The target is a MaoC family dehydratase from a Cyclobacteriaceae bacterium.

Target sequence: MVSSFAKEAGDMNPLHHDEDIASKSVYKQLIASGPHTTSLLMGAVATRFSEMGPMVGLEFSFRFRKAISASEQIKIELLVVNVTEHARLGGYLVDLRGRIQKEDGTTALGAKGLILLRNN

Starting nanobody, numbered sequentially along the chain: EVQLVESGGGLVQAGDSLRLSCTASGRIFSIFDMAWFRQAPGKEREFVSVIYWLTGRTDYADSVRGRFSISADSAKNTVYLQMNSLKPEDTAVYYCAVELLDRLRVTDGGERSYHWGQGTQVTVSS

The two are predicted to dock like this:
Amino acid sequence: MVSSFAKEAGDMNPLHHDEDIASKSVYKQLIASGPHTTSLLMGAVATRFSEMGPMVGLEFSFRFRKAISASEQIKIELLVVNVTEHARLGGYLVDLRGRIQKEDGTTALGAKGLILLRNN
Amino acid sequence: EVQLVESGGGLVQAGDSLRLSCTASGRIFSIFDMAWFRQAPGKEREFVSVIYWLTGRTDYADSVRGRFSISADSAKNTVYLQMNSLKPEDTAVYYCAVELLDRLRVTDGGERSYHWGQGTQVTVSS
Repeated sequence: MVSSFAKEAGDMNPLHHDEDIASKSVYKQLIASGPHTTSLLMGAVATRFSEMGPMVGLEFSFRFRKAISASEQIKIELLVVNVTEHARLGGYLVDLRGRIQKEDGTTALGAKGLILLRNN
Repeated sequence: EVQLVESGGGLVQAGDSLRLSCTASGRIFSIFDMAWFRQAPGKEREFVSVIYWLTGRTDYADSVRGRFSISADSAKNTVYLQMNSLKPEDTAVYYCAVELLDRLRVTDGGERSYHWGQGTQVTVSS
């Protein structure tokens, strides 16, 4: 999953593909690529908020804190920090924070997001 | 520290109606959804109905669609389940659940971050 995703995203960094290079690195194993981890978080946002109604992502920013190994389980947590009704757009601007948490509870990826959630 | 208080369960006959209510209290910053689930003896807990707090959108399990109606009083953090045309198959413990906007969890495998009530028994005799 990690290596094939990195390849499809055009990320050929050996840390995502080459077990010999990865095992000799400070990480000791293959790690997930940035496009992979950000796509998982953005997918979680879309999956959860589309339950409420049609939605589009407007802006996302990410901060990479720690590597995520190919084998570890992760948790994605989302927090809404503000909601603004927007009559002209016919919905709500939702300002959110997200994180990917490693098995040990530490944050590997932080995110800020802005989405538009429509009433219809 | 979120608490859910369900009420309205009881014993009724087939064809009767009941109205369940559930109030969420404690440290509630904002609600994403409130939902009803039920568990019959010897069966797994199953989804019944959900209402999304921001948009008012609702959804229902196929087995109750058209007979049950979910609604909310957002000012009181309270959800209602109007259950009409009750059948013996609706006999179960009914659980209220709430998912908060400030603690949405999505992992591979799809676990929701619900807080659960204690449940209220609904018994429908034939």

All structures and binding outcomes here are predictions, with no experimental measurements behind them.

Computationally, the candidate carrying Arg57Tyr and Arg112Lys binds less well than the parent sequence (the best design so far). Arg57 in CDR2 only grazes the target, while Arg112 in CDR3 forms a salt bridge with target Glu51, close to the like charge of target Arg48. The candidate has no reliable pose, and the substitutions' effects cannot be separated.

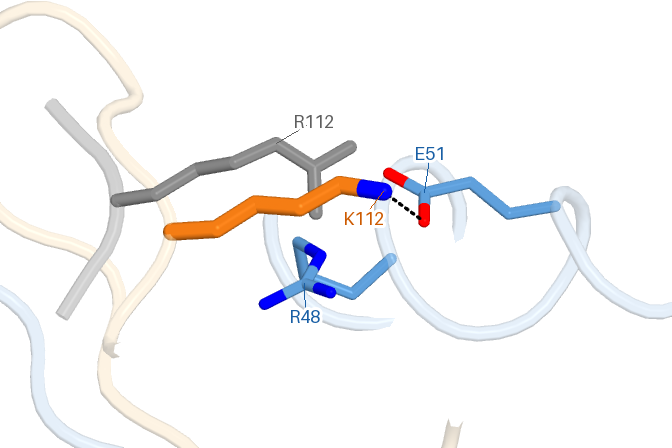
Arg112Lys beside target Arg48 and Glu51, with the old side chain gray, the new one orange and target residues blue. Dashes in these pictures mark polar contacts in a single prediction; the discussion ignores those that don't recur across predictions.

Phe32Leu, in CDR1, is predicted to underperform the parent sequence. Phe32 rests against target Arg48, Phe49 and Met52, whereas leucine yields no dependable model. In this setting, the smaller side chain may cover that patch less well.

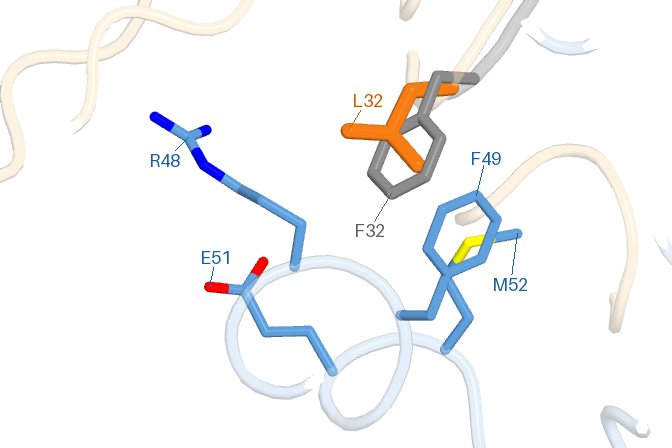
Phe32Leu with target Arg48, Phe49, Glu51 and Met52.

Glu99Gln, in CDR3, leaves predicted affinity about unchanged. A salt bridge to target Arg48 becomes a hydrogen bond, suggesting that a neutral partner suffices. Binder Arg103 also loses its salt bridge to target Glu77, and binder Thr107 its contact with target Lys75. The parent sequence stays.

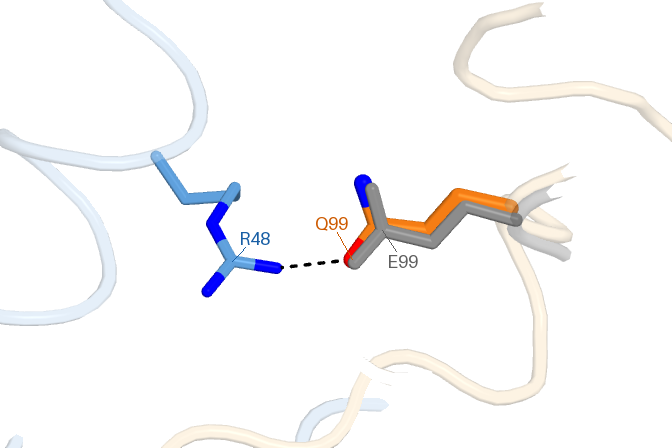
Glu99Gln with target Arg48.

The Arg112Tyr candidate compares unfavorably with the parent sequence in the calculation and has no well-defined pose. Tyrosine cannot form the salt bridge to target Glu51, which probably matters more than relieving repulsion from target Arg48.

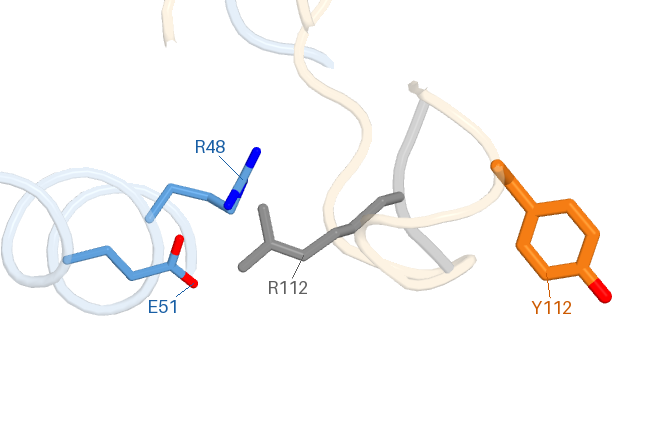
Arg112Tyr with target Arg48 and Glu51.

Together, Phe32Val and Val106Tyr are predicted to outperform the parent sequence, and both are carried forward. Val32 keeps only the contact with target Met52. In CDR3, Val106 lay against target Ala44 and Arg48; Tyr106 lies against target Arg48 and Leu78, and its backbone hydrogen bonds with Leu78 instead of Ile76.

The pose shifts, bringing binder Phe29 and Leu101 onto target Val83 and binder Ser30 onto target Tyr92, while binder Thr55 loses its hydrogen bond to target Met52. The new arrangement may explain the gain, but neither substitution can claim it alone.

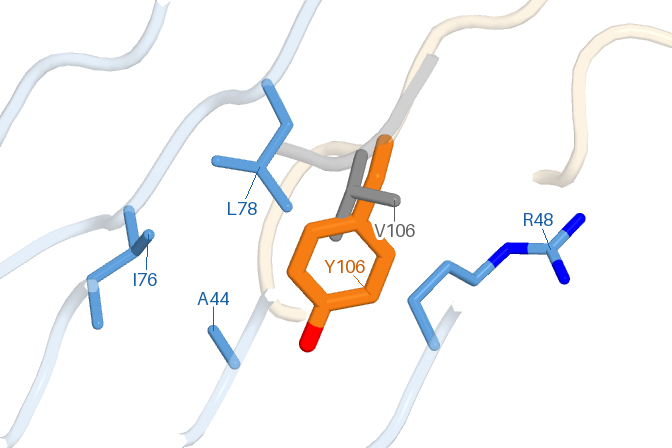
Val106Tyr with target Ala44, Arg48, Ile76 and Leu78, the old binder overlaid on the new pose.

Combining Val32Phe with Arg103Thr sharply lowers predicted affinity and leaves no reliable pose. Val32 touches target Met52, and Arg103 in CDR3 now has no lasting target contact, so the contacts do not explain the loss.

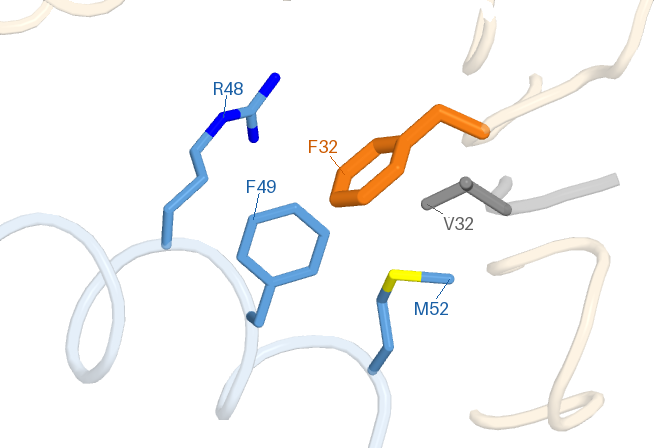
Val32Phe with target Arg48, Phe49 and Met52.

In the model, the candidate with Thr55Leu and Arg105Ile binds far less well than the parent sequence. Thr55 in CDR2 brushes target Met52, Gly53, Pro54 and Asn119, and Arg105 in CDR3 lies against target Leu79. Both become purely hydrophobic, and no credible pose emerges to show which matters.

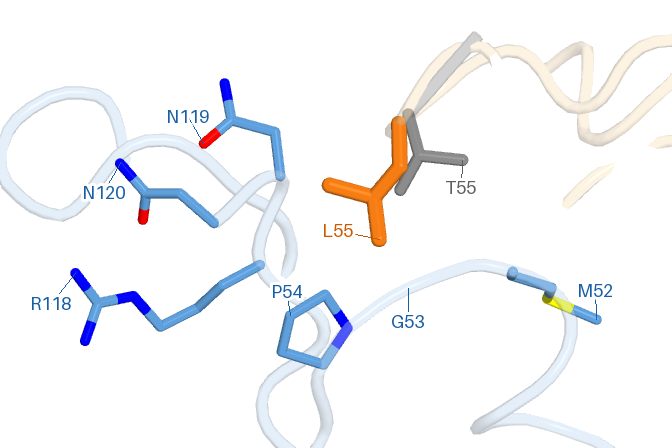
Thr55Leu overlaid on the earlier pose, with target Met52, Gly53, Pro54, Arg118, Asn119 and Asn120.

Thr55Leu alone is predicted to fall far short of the parent sequence, again without a settled pose. It is therefore sufficient for a large loss. Although threonine makes only light contact, the space beside the target loop at Gly53 and Pro54 may not suit a larger, nonpolar side chain.

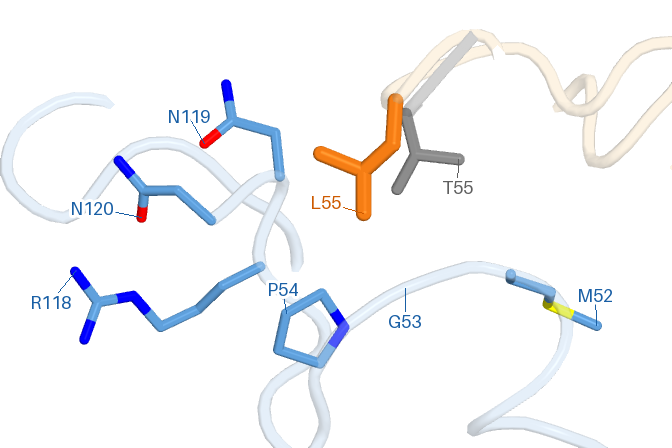
Thr55Leu alone, overlaid on the earlier pose near target Met52 to Pro54 and Arg118 to Asn120.

The set Arg57Gln, Asp108Ser and Arg112Lys raises predicted affinity, giving a new parent sequence. Gln57 gives up arginine's hydrogen bond to the backbone of target Glu51. Ser108 in CDR3 keeps aspartate's packing and backbone pairing with target Ile76 and adds a hydrogen bond to that backbone, a role suited to a small hydroxyl group. Lys112 preserves the salt bridge to target Glu51. The gain belongs to the set as a whole.

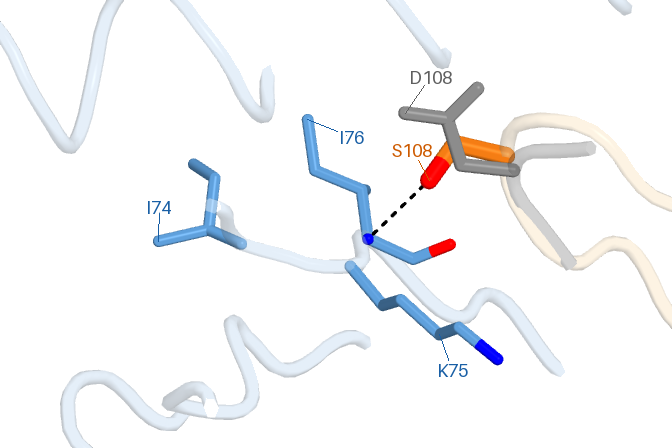
Asp108Ser with target Ile74, Lys75 and Ile76.

With Leu54Phe and Leu104Met, computed binding is weaker than that of the parent sequence. Position 54 in CDR2 trades target Leu117 for Met52, Tyr92 and Asn119. Position 104 in CDR3 trades target Met52 for Arg48 and Phe49, keeping its packing and backbone bond with target Val80. The leucines may simply fit better, though the contacts give no clear cause.

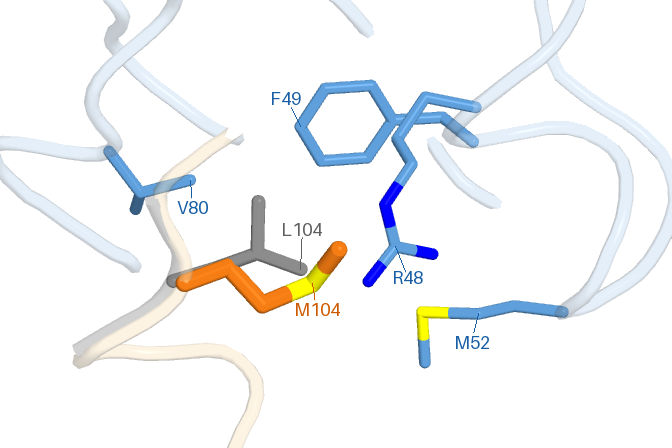
Leu104Met with target Arg48, Phe49, Met52 and Val80.

Val32Phe alone is expected to outperform the parent sequence and is retained. The restored ring reaches target Phe49 as well as Met52, probably filling this hydrophobic patch better than valine. Binder Tyr52 and Leu54 also gain contact with target Met52, while binder Leu104 loses it. The earlier loss with Val32Phe may thus reflect Arg103Thr or the different parent sequence.

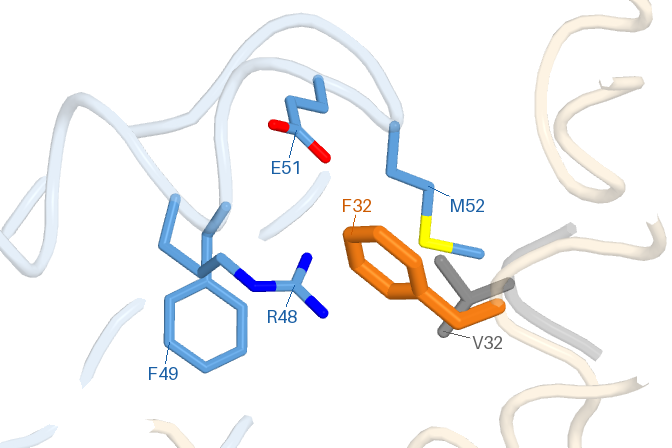
Val32Phe with target Arg48, Phe49, Glu51 and Met52.

Leu101Arg, in CDR3, greatly reduces predicted affinity, and the model finds no convincing pose. Leu101 nestles among target Phe49, Val83, Tyr92, Val94 and Leu117. Burying a charge in such a hydrophobic cluster is probably costly.

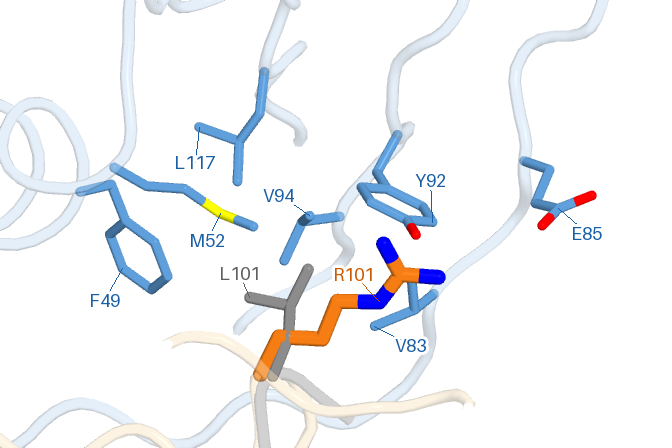
Leu101Arg overlaid on the earlier pose, with target Phe49, Met52, Val83, Glu85, Tyr92, Val94 and Leu117.

Computationally, the candidate bearing Tyr106Val, Ser108Asp and Ser113Asn compares very unfavorably with the parent sequence and lacks a reliable pose. It removes the ring lying on target Arg48 and Leu78 and the hydroxyl beside target Ile76; Ser113 has no persistent contact. Either removal could matter, but neither is isolated.

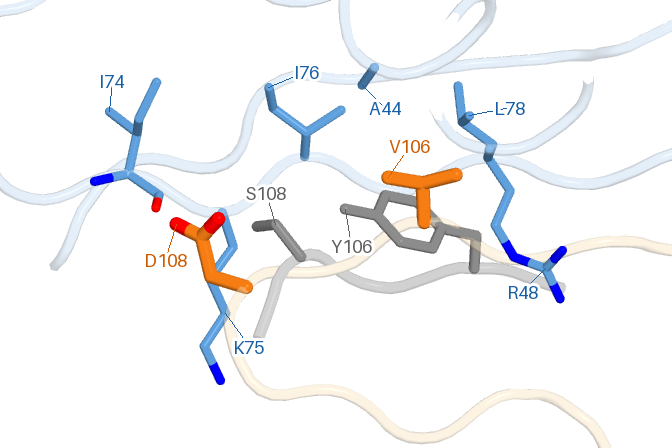
Tyr106Val and Ser108Asp overlaid on the earlier pose, with target Ala44, Arg48, Ile74, Lys75, Ile76 and Leu78.

Gln57Arg is predicted to underperform the parent sequence by a wide margin. Glutamine makes no steady contact, whereas arginine packs against target Glu51 and hydrogen bonds to its backbone. However, the pose shifts, and despite other new contacts, binder Phe29, Ser30 and Leu54 leave target Val83, Tyr92 and Leu117, respectively. A local bond seems to come at the expense of better packing elsewhere.

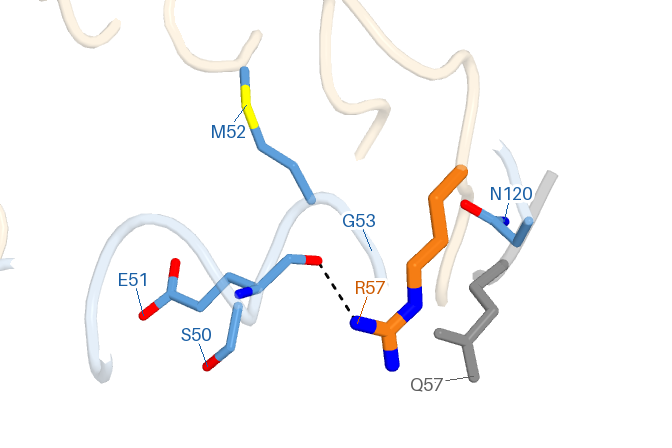
Gln57Arg with target Ser50, Glu51, Met52, Gly53 and Asn120.

In the current parent sequence, Thr55Leu steeply lowers predicted affinity and gives no dependable pose. Thr55 now hydrogen bonds to the backbone of target Met52 and packs against Met52 and Asn119. Leucine cannot make that side-chain bond, but it also fared badly when the bond was absent, so size or shape probably contributes.

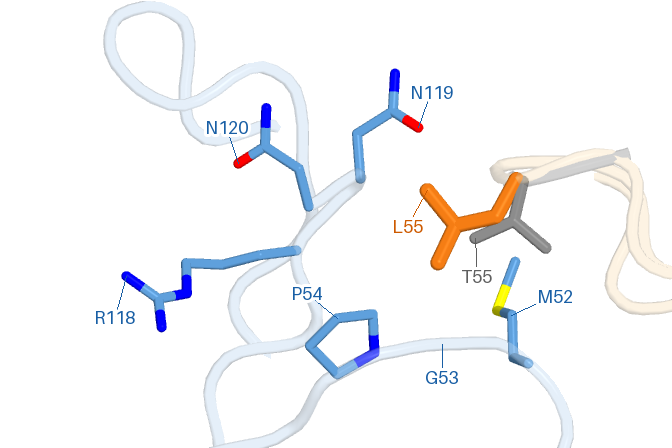
Thr55Leu overlaid on the earlier pose, beside target Met52 to Pro54 and Arg118 to Asn120.

The Tyr106Arg candidate is modelled to bind far more weakly than the parent sequence, with no settled pose. Tyrosine offers a flat, neutral surface to target Arg48 and Leu78. Arginine probably packs less well and may be repelled by Arg48.

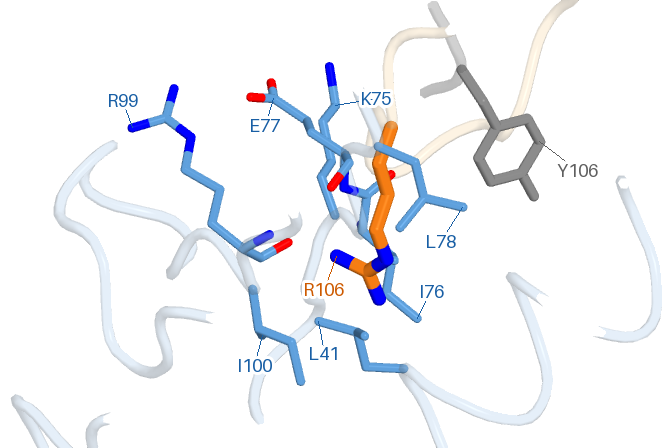
Tyr106Arg overlaid on the earlier pose, with target Leu41, Lys75 to Leu78, Arg99 and Ile100.

The combination of Thr55Asp, Leu101Arg and Arg105Met is predicted to trail the parent sequence by far and yields no credible pose. It alters the residues touching target Met52, the hydrophobic cluster and Leu79, respectively. Leu101Arg causes a large loss by itself, so the other substitutions cannot be judged.

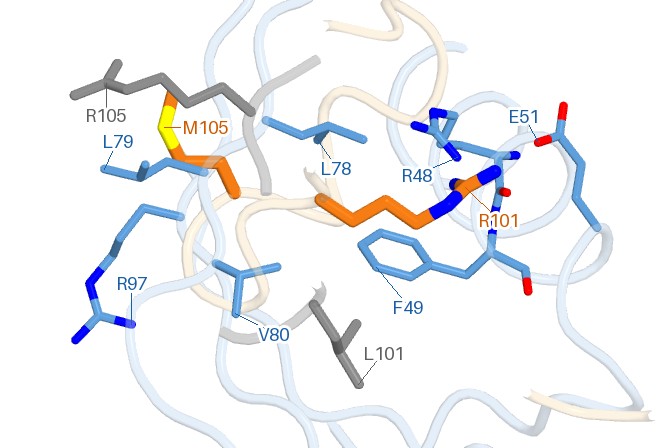
Leu101Arg and Arg105Met overlaid on the earlier pose, with target Arg48, Phe49, Glu51, Leu78 to Val80 and Arg97.

Arg105Ile alone brings a large drop in predicted affinity. Arginine lies against target Leu79, whereas isoleucine meets target Lys75 and Glu77 in a shifted pose. Although some contacts form elsewhere, binder Phe29, Ser30 and Leu54 again leave target Val83, Tyr92 and Leu117. Arginine may help hold CDR3 in position along the target strand.

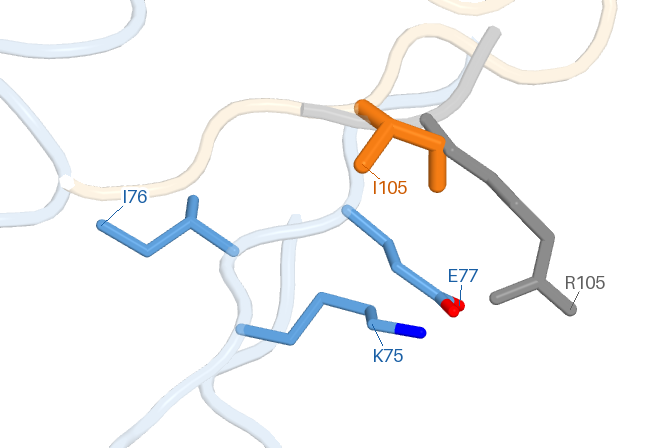
Arg105Ile with target Lys75, Ile76 and Glu77, the old binder overlaid on the new pose.

The best design carries Arg57Gln, Val106Tyr, Asp108Ser and Arg112Lys, with Phe32 restored. It has a confidently modelled interface and is predicted to bind far better than the starting nanobody.

Final sequence: EVQLVESGGGLVQAGDSLRLSCTASGRIFSIFDMAWFRQAPGKEREFVSVIYWLTGQTDYADSVRGRFSISADSAKNTVYLQMNSLKPEDTAVYYCAVELLDRLRYTSGGEKSYHWGQGTQVTVSS

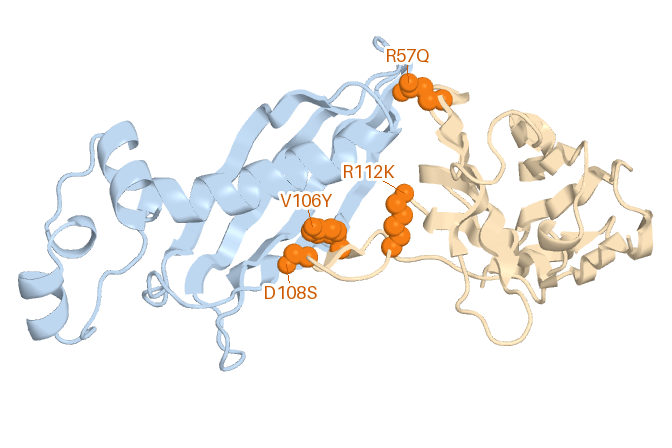
The final complex, with the target pale blue, the binder pale orange and side chains that differ from the start as orange spheres.

For this target, the predictions favor a hydrophobic core: binder Leu101 among target Phe49, Val83, Tyr92, Val94 and Leu117, the Phe32 ring against target Phe49 and Met52, and leucines at binder positions 54 and 104. Alongside it, binder Leu104, Tyr106 and Ser108 make backbone hydrogen bonds with target Val80, Leu78 and Ile76. This stretch appears best served by arginine at 105, an aromatic ring at 106 and a small hydroxyl side chain at 108.

At the polar edge, the models favor a small polar threonine at binder position 55, glutamine at 57, a positive charge at 112 for target Glu51, and a hydrogen-bond acceptor at 99 for target Arg48. They disfavor arginine at 57, 101 or 106, leucine at 55, isoleucine at 105 and tyrosine at 112, as well as new contacts that draw the binder away from target Val83, Tyr92 and Leu117.